Engineer: The target is the gamma-butyrobetaine hydroxylase-like N-terminal domain-containing protein from Methylacidiphilum caldifontis.

Target sequence: MIFPRHVDIVGHYLAIQWNDQSESLILLEKLRKNCPCALCQGESTILTQKKAPSLSYSPQSMELKETRIVGSYGLQCFWADGHQTGIYPFSLLYELGKENS

Starting minibinder: DIEEEFERALDRGSPESMREAIRLLREMVRELAGEPERTNMLLDVVKALEDEIDSPRAIRIMRILGRMVRRLKRRAAQSS

Backbone model:
């Protein structure tokens, strides 16, 4: 089972040390664009399917203020634009880190 | 030897030692041939740490970067 031992926000990256002793650096822009929440993934609300969450991210959309581990499975990310609905499964974060390697 | 000096500097943890650790890490990262995207990521993180050079957080992140560099060097050696 993969889980993070340390999660740090540094510069424009999320730095993660995993329990298998591997490490990841994930660009915050990439993290934000891969947010798994329903709004960011374009799952339908009652109004629309996937149009749209903003194509126009602001600098605050890419500024990560805080993270919190949720249960035993995911990391909640709190962005400076107020977005906080994304809980990233650890497996997703691990895969995102591999794409940079 | 450079990796040993790096770890020794981190163990001391003083502002002067941490500046030396950053210099050593930059050298280690720039020796990673064939990995420009990861090299750029690592150097960007090092640059971000220069503003908080002697904090416990900075030391932890520096050890993470050192481990990543060692892993990448081992991977490059295996691919030759």

Analyst: All structures and binding effects here are computed estimates that experiments would have to confirm.

Engineer: Does D44R with R67H gain affinity over the starting design, our parent?

Analyst: No, predicted affinity is about the same, so the parent stays. On binder helix 3, D44 hydrogen-bonds to target Y13, which arginine only grazes. On helix 4, histidine trades R67's salt bridge with target E23 for a hydrogen bond. Neither original interaction seems essential.

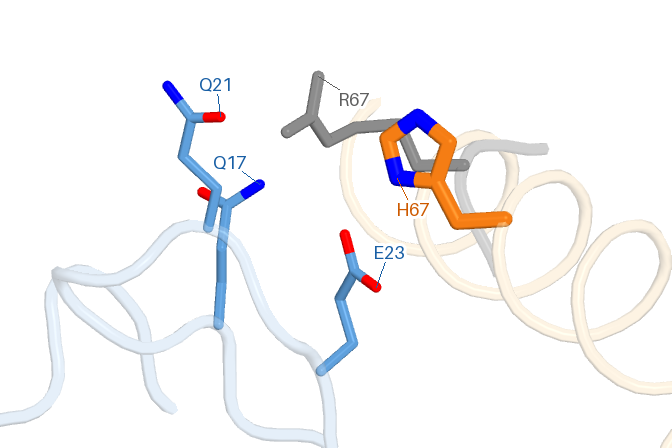
R67H near target Q17, Q21 and E23, with the old side chain gray, the new one orange and target residues blue. Dashes in these pictures mark polar contacts in a single prediction; the text goes by what most predictions agree on, which may be fewer bonds.

Engineer: Does binding get worse or better with R60M and R75L?

Analyst: Worse, the prediction says. R60, on helix 4, lies against target H6 and forms a salt bridge with D8. Methionine keeps the H6 contact but has no charge to offer D8. That probably matters more than losing R75's faint touch on target S101.

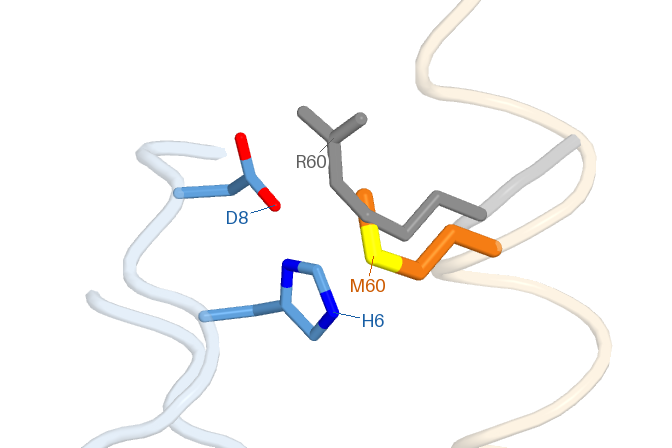
R60M beside target H6 and D8.

Engineer: Evaluate R60Y plus M68D against the parent.

Analyst: It probably underperforms by a wide margin, and no reliable bound structure emerges. Tyrosine cannot replace R60's salt bridge. Further along helix 4, M68 rests on target E23 and L25, where aspartate would put negative charge beside an acid and a hydrophobic side chain. Either could be responsible.

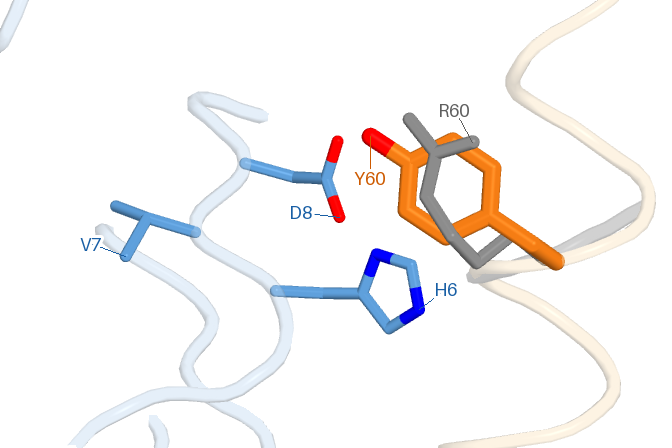
R60Y overlaid on the parent's pose, near target H6, V7 and D8.

Engineer: Is D44E with I64L a gain in affinity?

Analyst: Yes, predicted affinity improves, and this mutant becomes the parent. E44 keeps the hydrogen bond to target Y13. On helix 4, I64 packs only against target E23, while leucine also reaches A15 and L25. Branching farther from the backbone may let it spread across these strands, though the two changes share the credit.

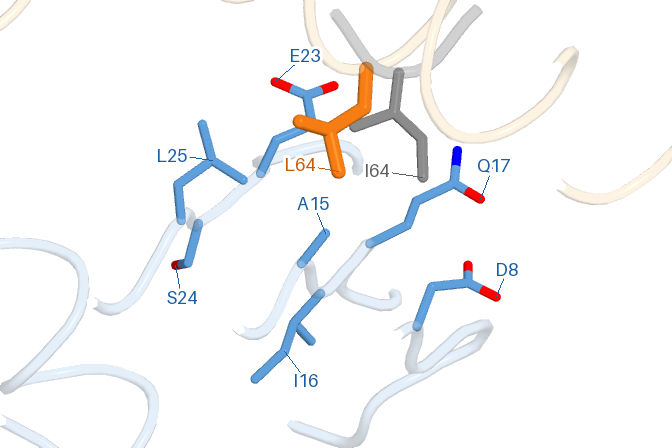
I64L among target A15, E23, L25 and their neighbours.

Engineer: Do R38E and E44S make binding worse or better?

Analyst: Most likely neither, so the parent stays. R38, on helix 3, touches target N100 and S101 and hydrogen-bonds to the N100 backbone. Glutamate gives that up, and serine at 44 loses the hydrogen bond to target Y13. These polar contacts appear to contribute little.

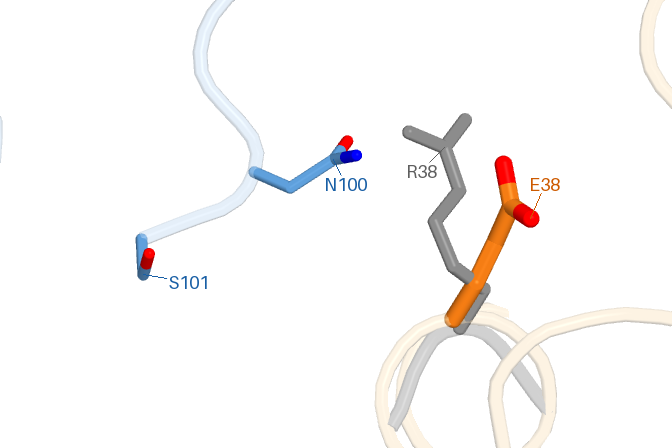
R38E near target N100 and S101.

Engineer: How does E44D with L64Y compare with the parent?

Analyst: It is predicted to underperform. D44 touches target Y13 without the hydrogen bond. Tyrosine at 64 contacts target Q17 and E23 but leaves A15 and L25. Since position 44 has tolerated other changes, I suspect the ring fits that hydrophobic patch poorly.

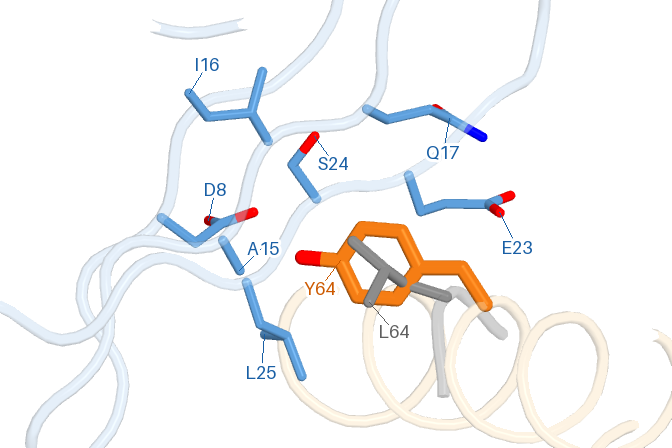
L64Y among target A15, Q17, E23 and L25.

Engineer: Do R60E and R75K raise affinity?

Analyst: No, they reduce predicted affinity. Glutamate at 60 hardly reaches target H6, and it replaces the salt bridge to D8 with a like charge. K75 loses only a marginal contact with target S101, so the charge reversal is the likelier cause.

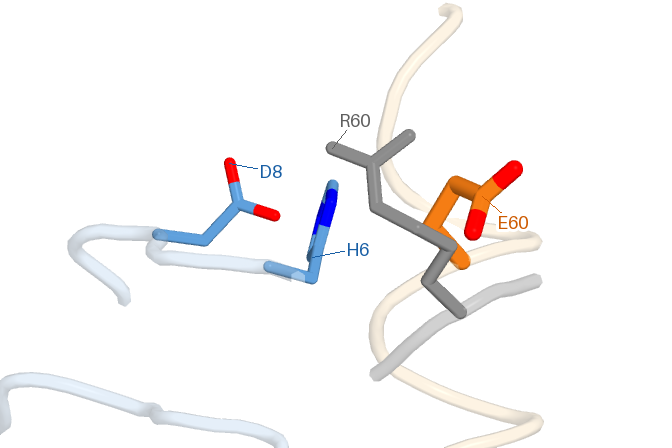
R60E beside target H6 and D8.

Engineer: Is binding worse or better with M41F and V45L?

Analyst: Much worse, by the prediction. Both helix 3 positions still contact target Y13 and L25, and 45 still meets V10. Yet binder R38 loses target S101, E44 loses its hydrogen bond to Y13, and L49 comes off V10. The bulkier pair may prop the helix away from the surface.

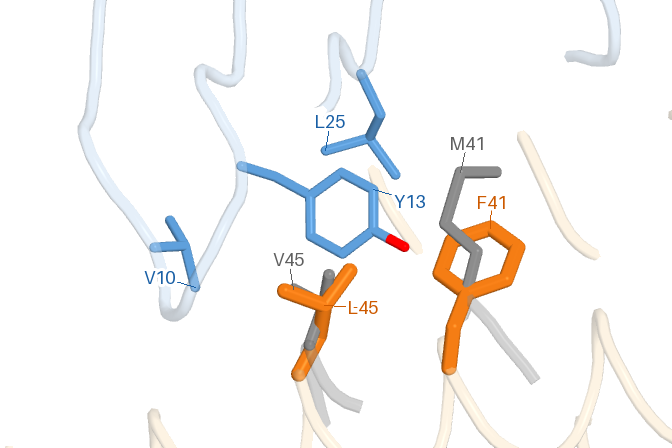
V45L and M41F against target V10, Y13 and L25.

Engineer: Evaluate R60K together with L64A.

Analyst: It probably falls far below the parent, and the modelled binder sits differently. K60 has no stable target contact despite its charge. Alanine at 64 touches target D8 instead of A15, E23 and L25. Shrinking that side chain may remove an anchor, but the lysine could contribute too.

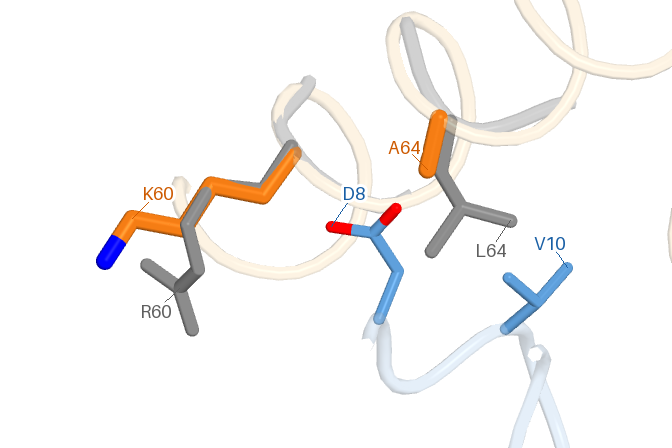
L64A and R60K near target D8 and V10, with the old binder overlaid on the mutant's pose.

Engineer: Does L42Q with R57K increase affinity?

Analyst: Yes, predicted affinity rises, and both changes carry forward. On helix 3, Q42 loses a faint contact with target L25. On helix 4, K57 keeps the hydrogen bond to the target's I9 backbone but touches D8 without arginine's salt bridge. Binder L49 also loosens from target V10. These contacts don't explain the gain.

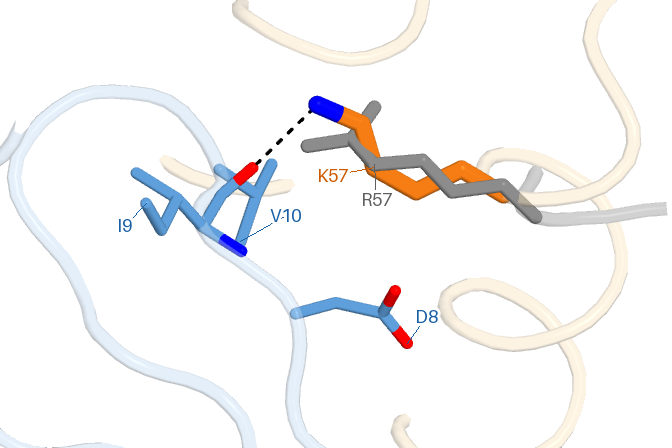
R57K beside target D8, I9 and V10.

Engineer: Do L64I and R75L leave binding worse or better?

Analyst: Far worse, most likely. In this parent, L64 covers target A15, Q17 and E23, whereas isoleucine reaches only E23. Position 75 has no lasting contact with either side chain. That points to shape at 64, since these two isomers are similarly hydrophobic, although an indirect effect of R75L remains possible.

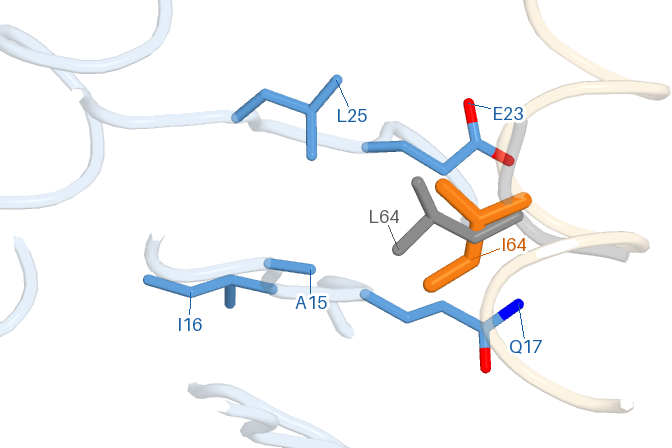
L64I among target A15, Q17, E23 and L25.

Engineer: How do M68T and R71H measure up to the parent?

Analyst: They are predicted to do far worse, with no trustworthy placement on the target. Threonine is probably too short to replace M68 against target E23 and L25. Mostly neutral histidine is a poor substitute for R71, a turn further along helix 4, in its salt bridge with E23.

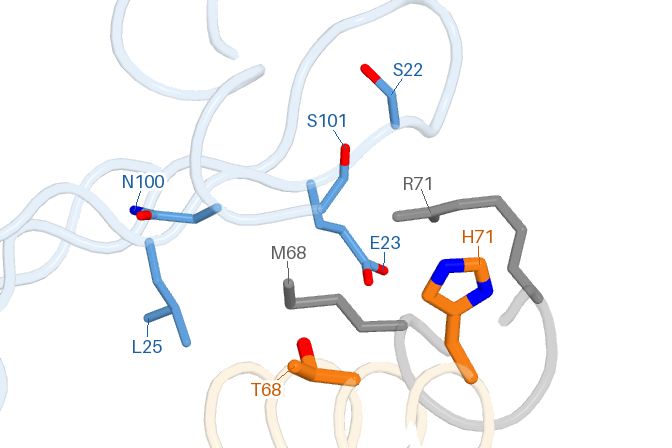
M68T and R71H near target S22, E23 and L25.

Engineer: Is I61F with L64F an affinity gain?

Analyst: No, predicted affinity drops sharply, and the binding mode is uncertain. In the parent, I61 on helix 4 sits against target D8 and V10, with L64 over A15 nearby. Two rigid rings may be more than the space between helix and strands can hold.

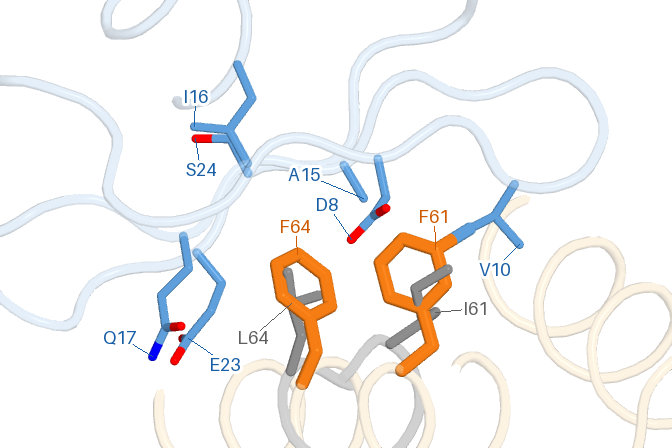
L64F and I61F near target D8, V10, A15 and E23.

Engineer: Does binding get worse or better with E52D and R71P?

Analyst: Worse, most likely. Binder loop residue 52 loses a slight touch on target V10. Proline removes R71's salt bridge to target E23 and may distort helix 4. Binder L49 and R67 gain packing on target V10 and E23 respectively, but L64 loses Q17.

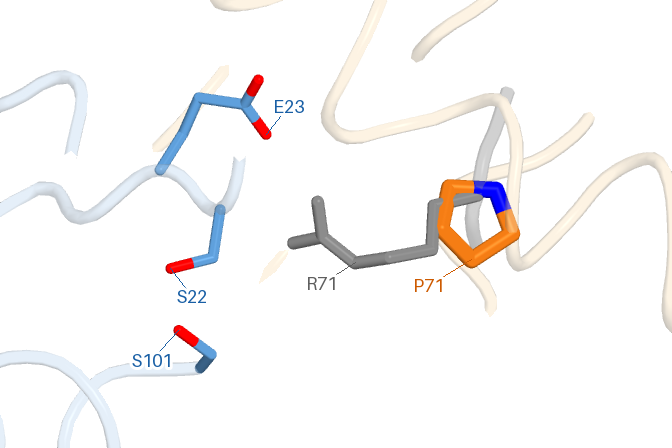
R71P near target S22, E23 and S101.

Engineer: Evaluate L49V and L64P against the parent.

Analyst: The mutant probably underperforms badly, and its pose cannot be assigned with confidence. L49, on helix 3, only brushes target V10 in this parent. Proline at 64 looks more damaging, as it removes the leucine covering target A15, Q17 and E23 and interrupts the helix's backbone hydrogen bonds.

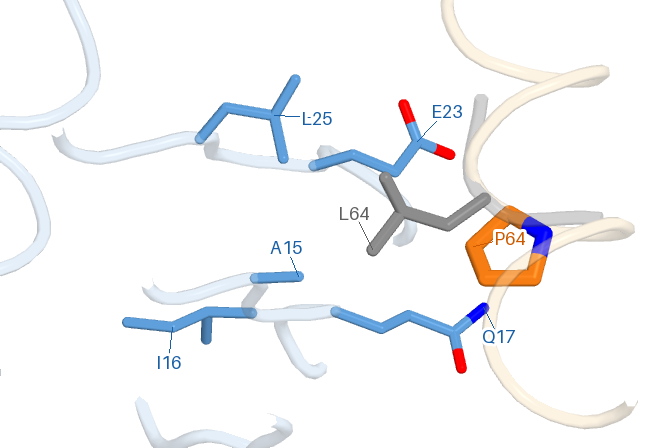
L64P overlaid on the parent's pose, near target A15, Q17 and E23.

Engineer: Do I61L and L64D improve affinity?

Analyst: No, predicted affinity falls steeply, leaving no dependable model of the complex. Aspartate at 64 would bring a charge against target A15 and close to acidic E23. Leucine at 61 is a milder change, but its effect at target D8 and V10 cannot be separated out.

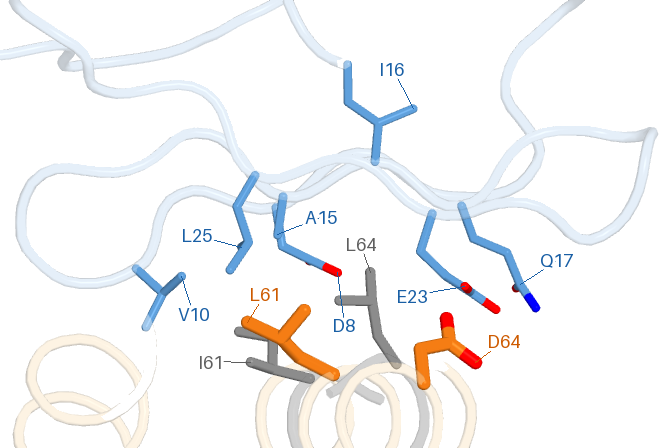
L64D and I61L overlaid on the parent's pose, near target D8, V10, A15 and E23.

Engineer: Worse or better binding with M41S and K57D?

Analyst: Much worse is the prediction, with no convincing bound pose. Serine is too small to reproduce M41's packing on target Y13, L25 and N100. Aspartate at 57 cannot donate lysine's hydrogen bond to the target's I9 backbone, and D8 may repel it.

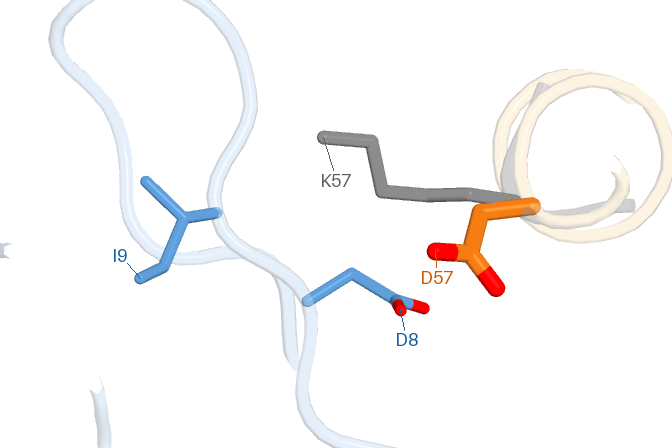
K57D overlaid on the parent's pose, beside target D8 and I9.

Engineer: How does V45W with R60L compare?

Analyst: It probably trails the parent by a long way, and no arrangement is reliably predicted. V45 nestles among target V10, Y13 and L25, where tryptophan is likely too big. Leucine at 60 also removes the charge that pairs with target D8.

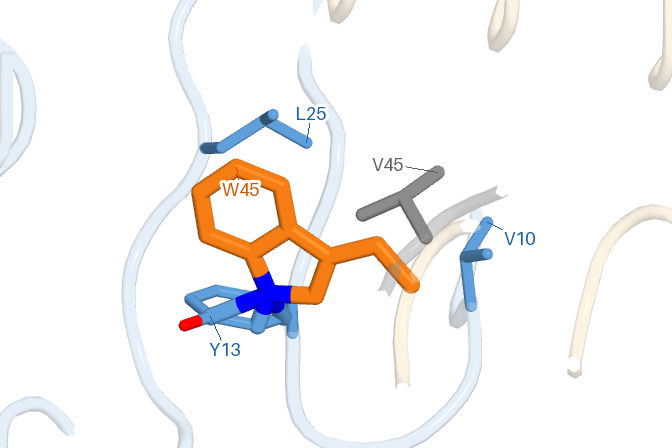
V45W near target V10, Y13 and L25.

Engineer: Does I61V with S80Q gain affinity?

Analyst: Yes, predicted affinity improves, and both changes are kept. Valine retains the contacts with target D8 and V10, while position 80, at the binder's tail, makes no stable contact before or after. Binder L49 packs on target V10 again, and R67 gains hydrogen bonds to the side chain and backbone of target Q21. The smaller valine may let the helices settle, though its effect is not isolated.

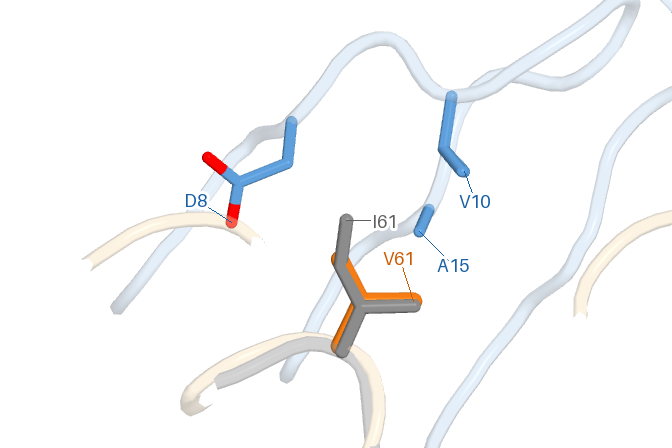
I61V beside target D8, V10 and A15.

Engineer: Which design is best overall?

Analyst: That last mutant, carrying L42Q, D44E, R57K, I61V, I64L and S80Q. It is predicted to bind far better than the starting design, with a confidently modelled interface.

Final sequence: DIEEEFERALDRGSPESMREAIRLLREMVRELAGEPERTNMQLEVVKALEDEIDSPKAIRVMRLLGRMVRRLKRRAAQSQ

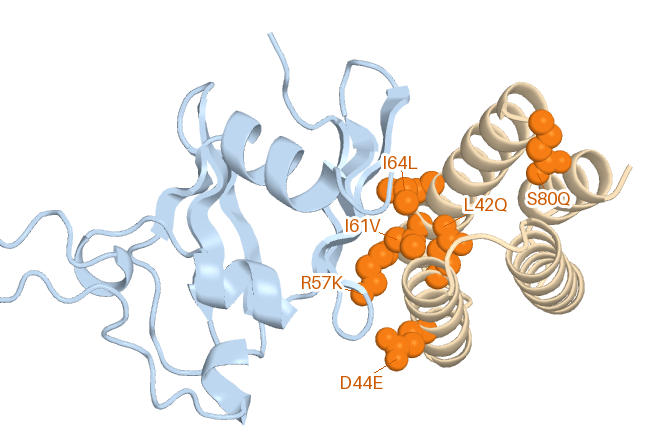
The final complex, with the target pale blue, the binder pale orange and side chains that differ from the start as orange spheres.

Engineer: What does this target want from a binder?

Analyst: The predictions favor closely fitted hydrophobic side chains flanked by positive charges, though paired changes make individual roles an inference. From helix 3, binder M41, V45, A48 and L49 cover the patch formed by target V10, Y13 and L25. From helix 4, a small branched valine at 61 meets target D8 and V10, leucine at 64 spans A15, I16, Q17 and E23, and the long M68 reaches E23 and L25.

Around that core, they favor arginine at binder 60 for target D8, a hydrogen-bond donor such as lysine at 57 for the I9 backbone, and arginines at 67 and 71 for Q21 and E23. Binder positions 38, 44 and 67 appear more forgiving than the rest.

They argue against extra bulk at binder 41 and 45, aromatic rings at 61 and 64, and short side chains at 41, 64 and 68. Also disfavored are isoleucine at 64, proline within helix 4, and acidic residues facing the target's D8 or E23.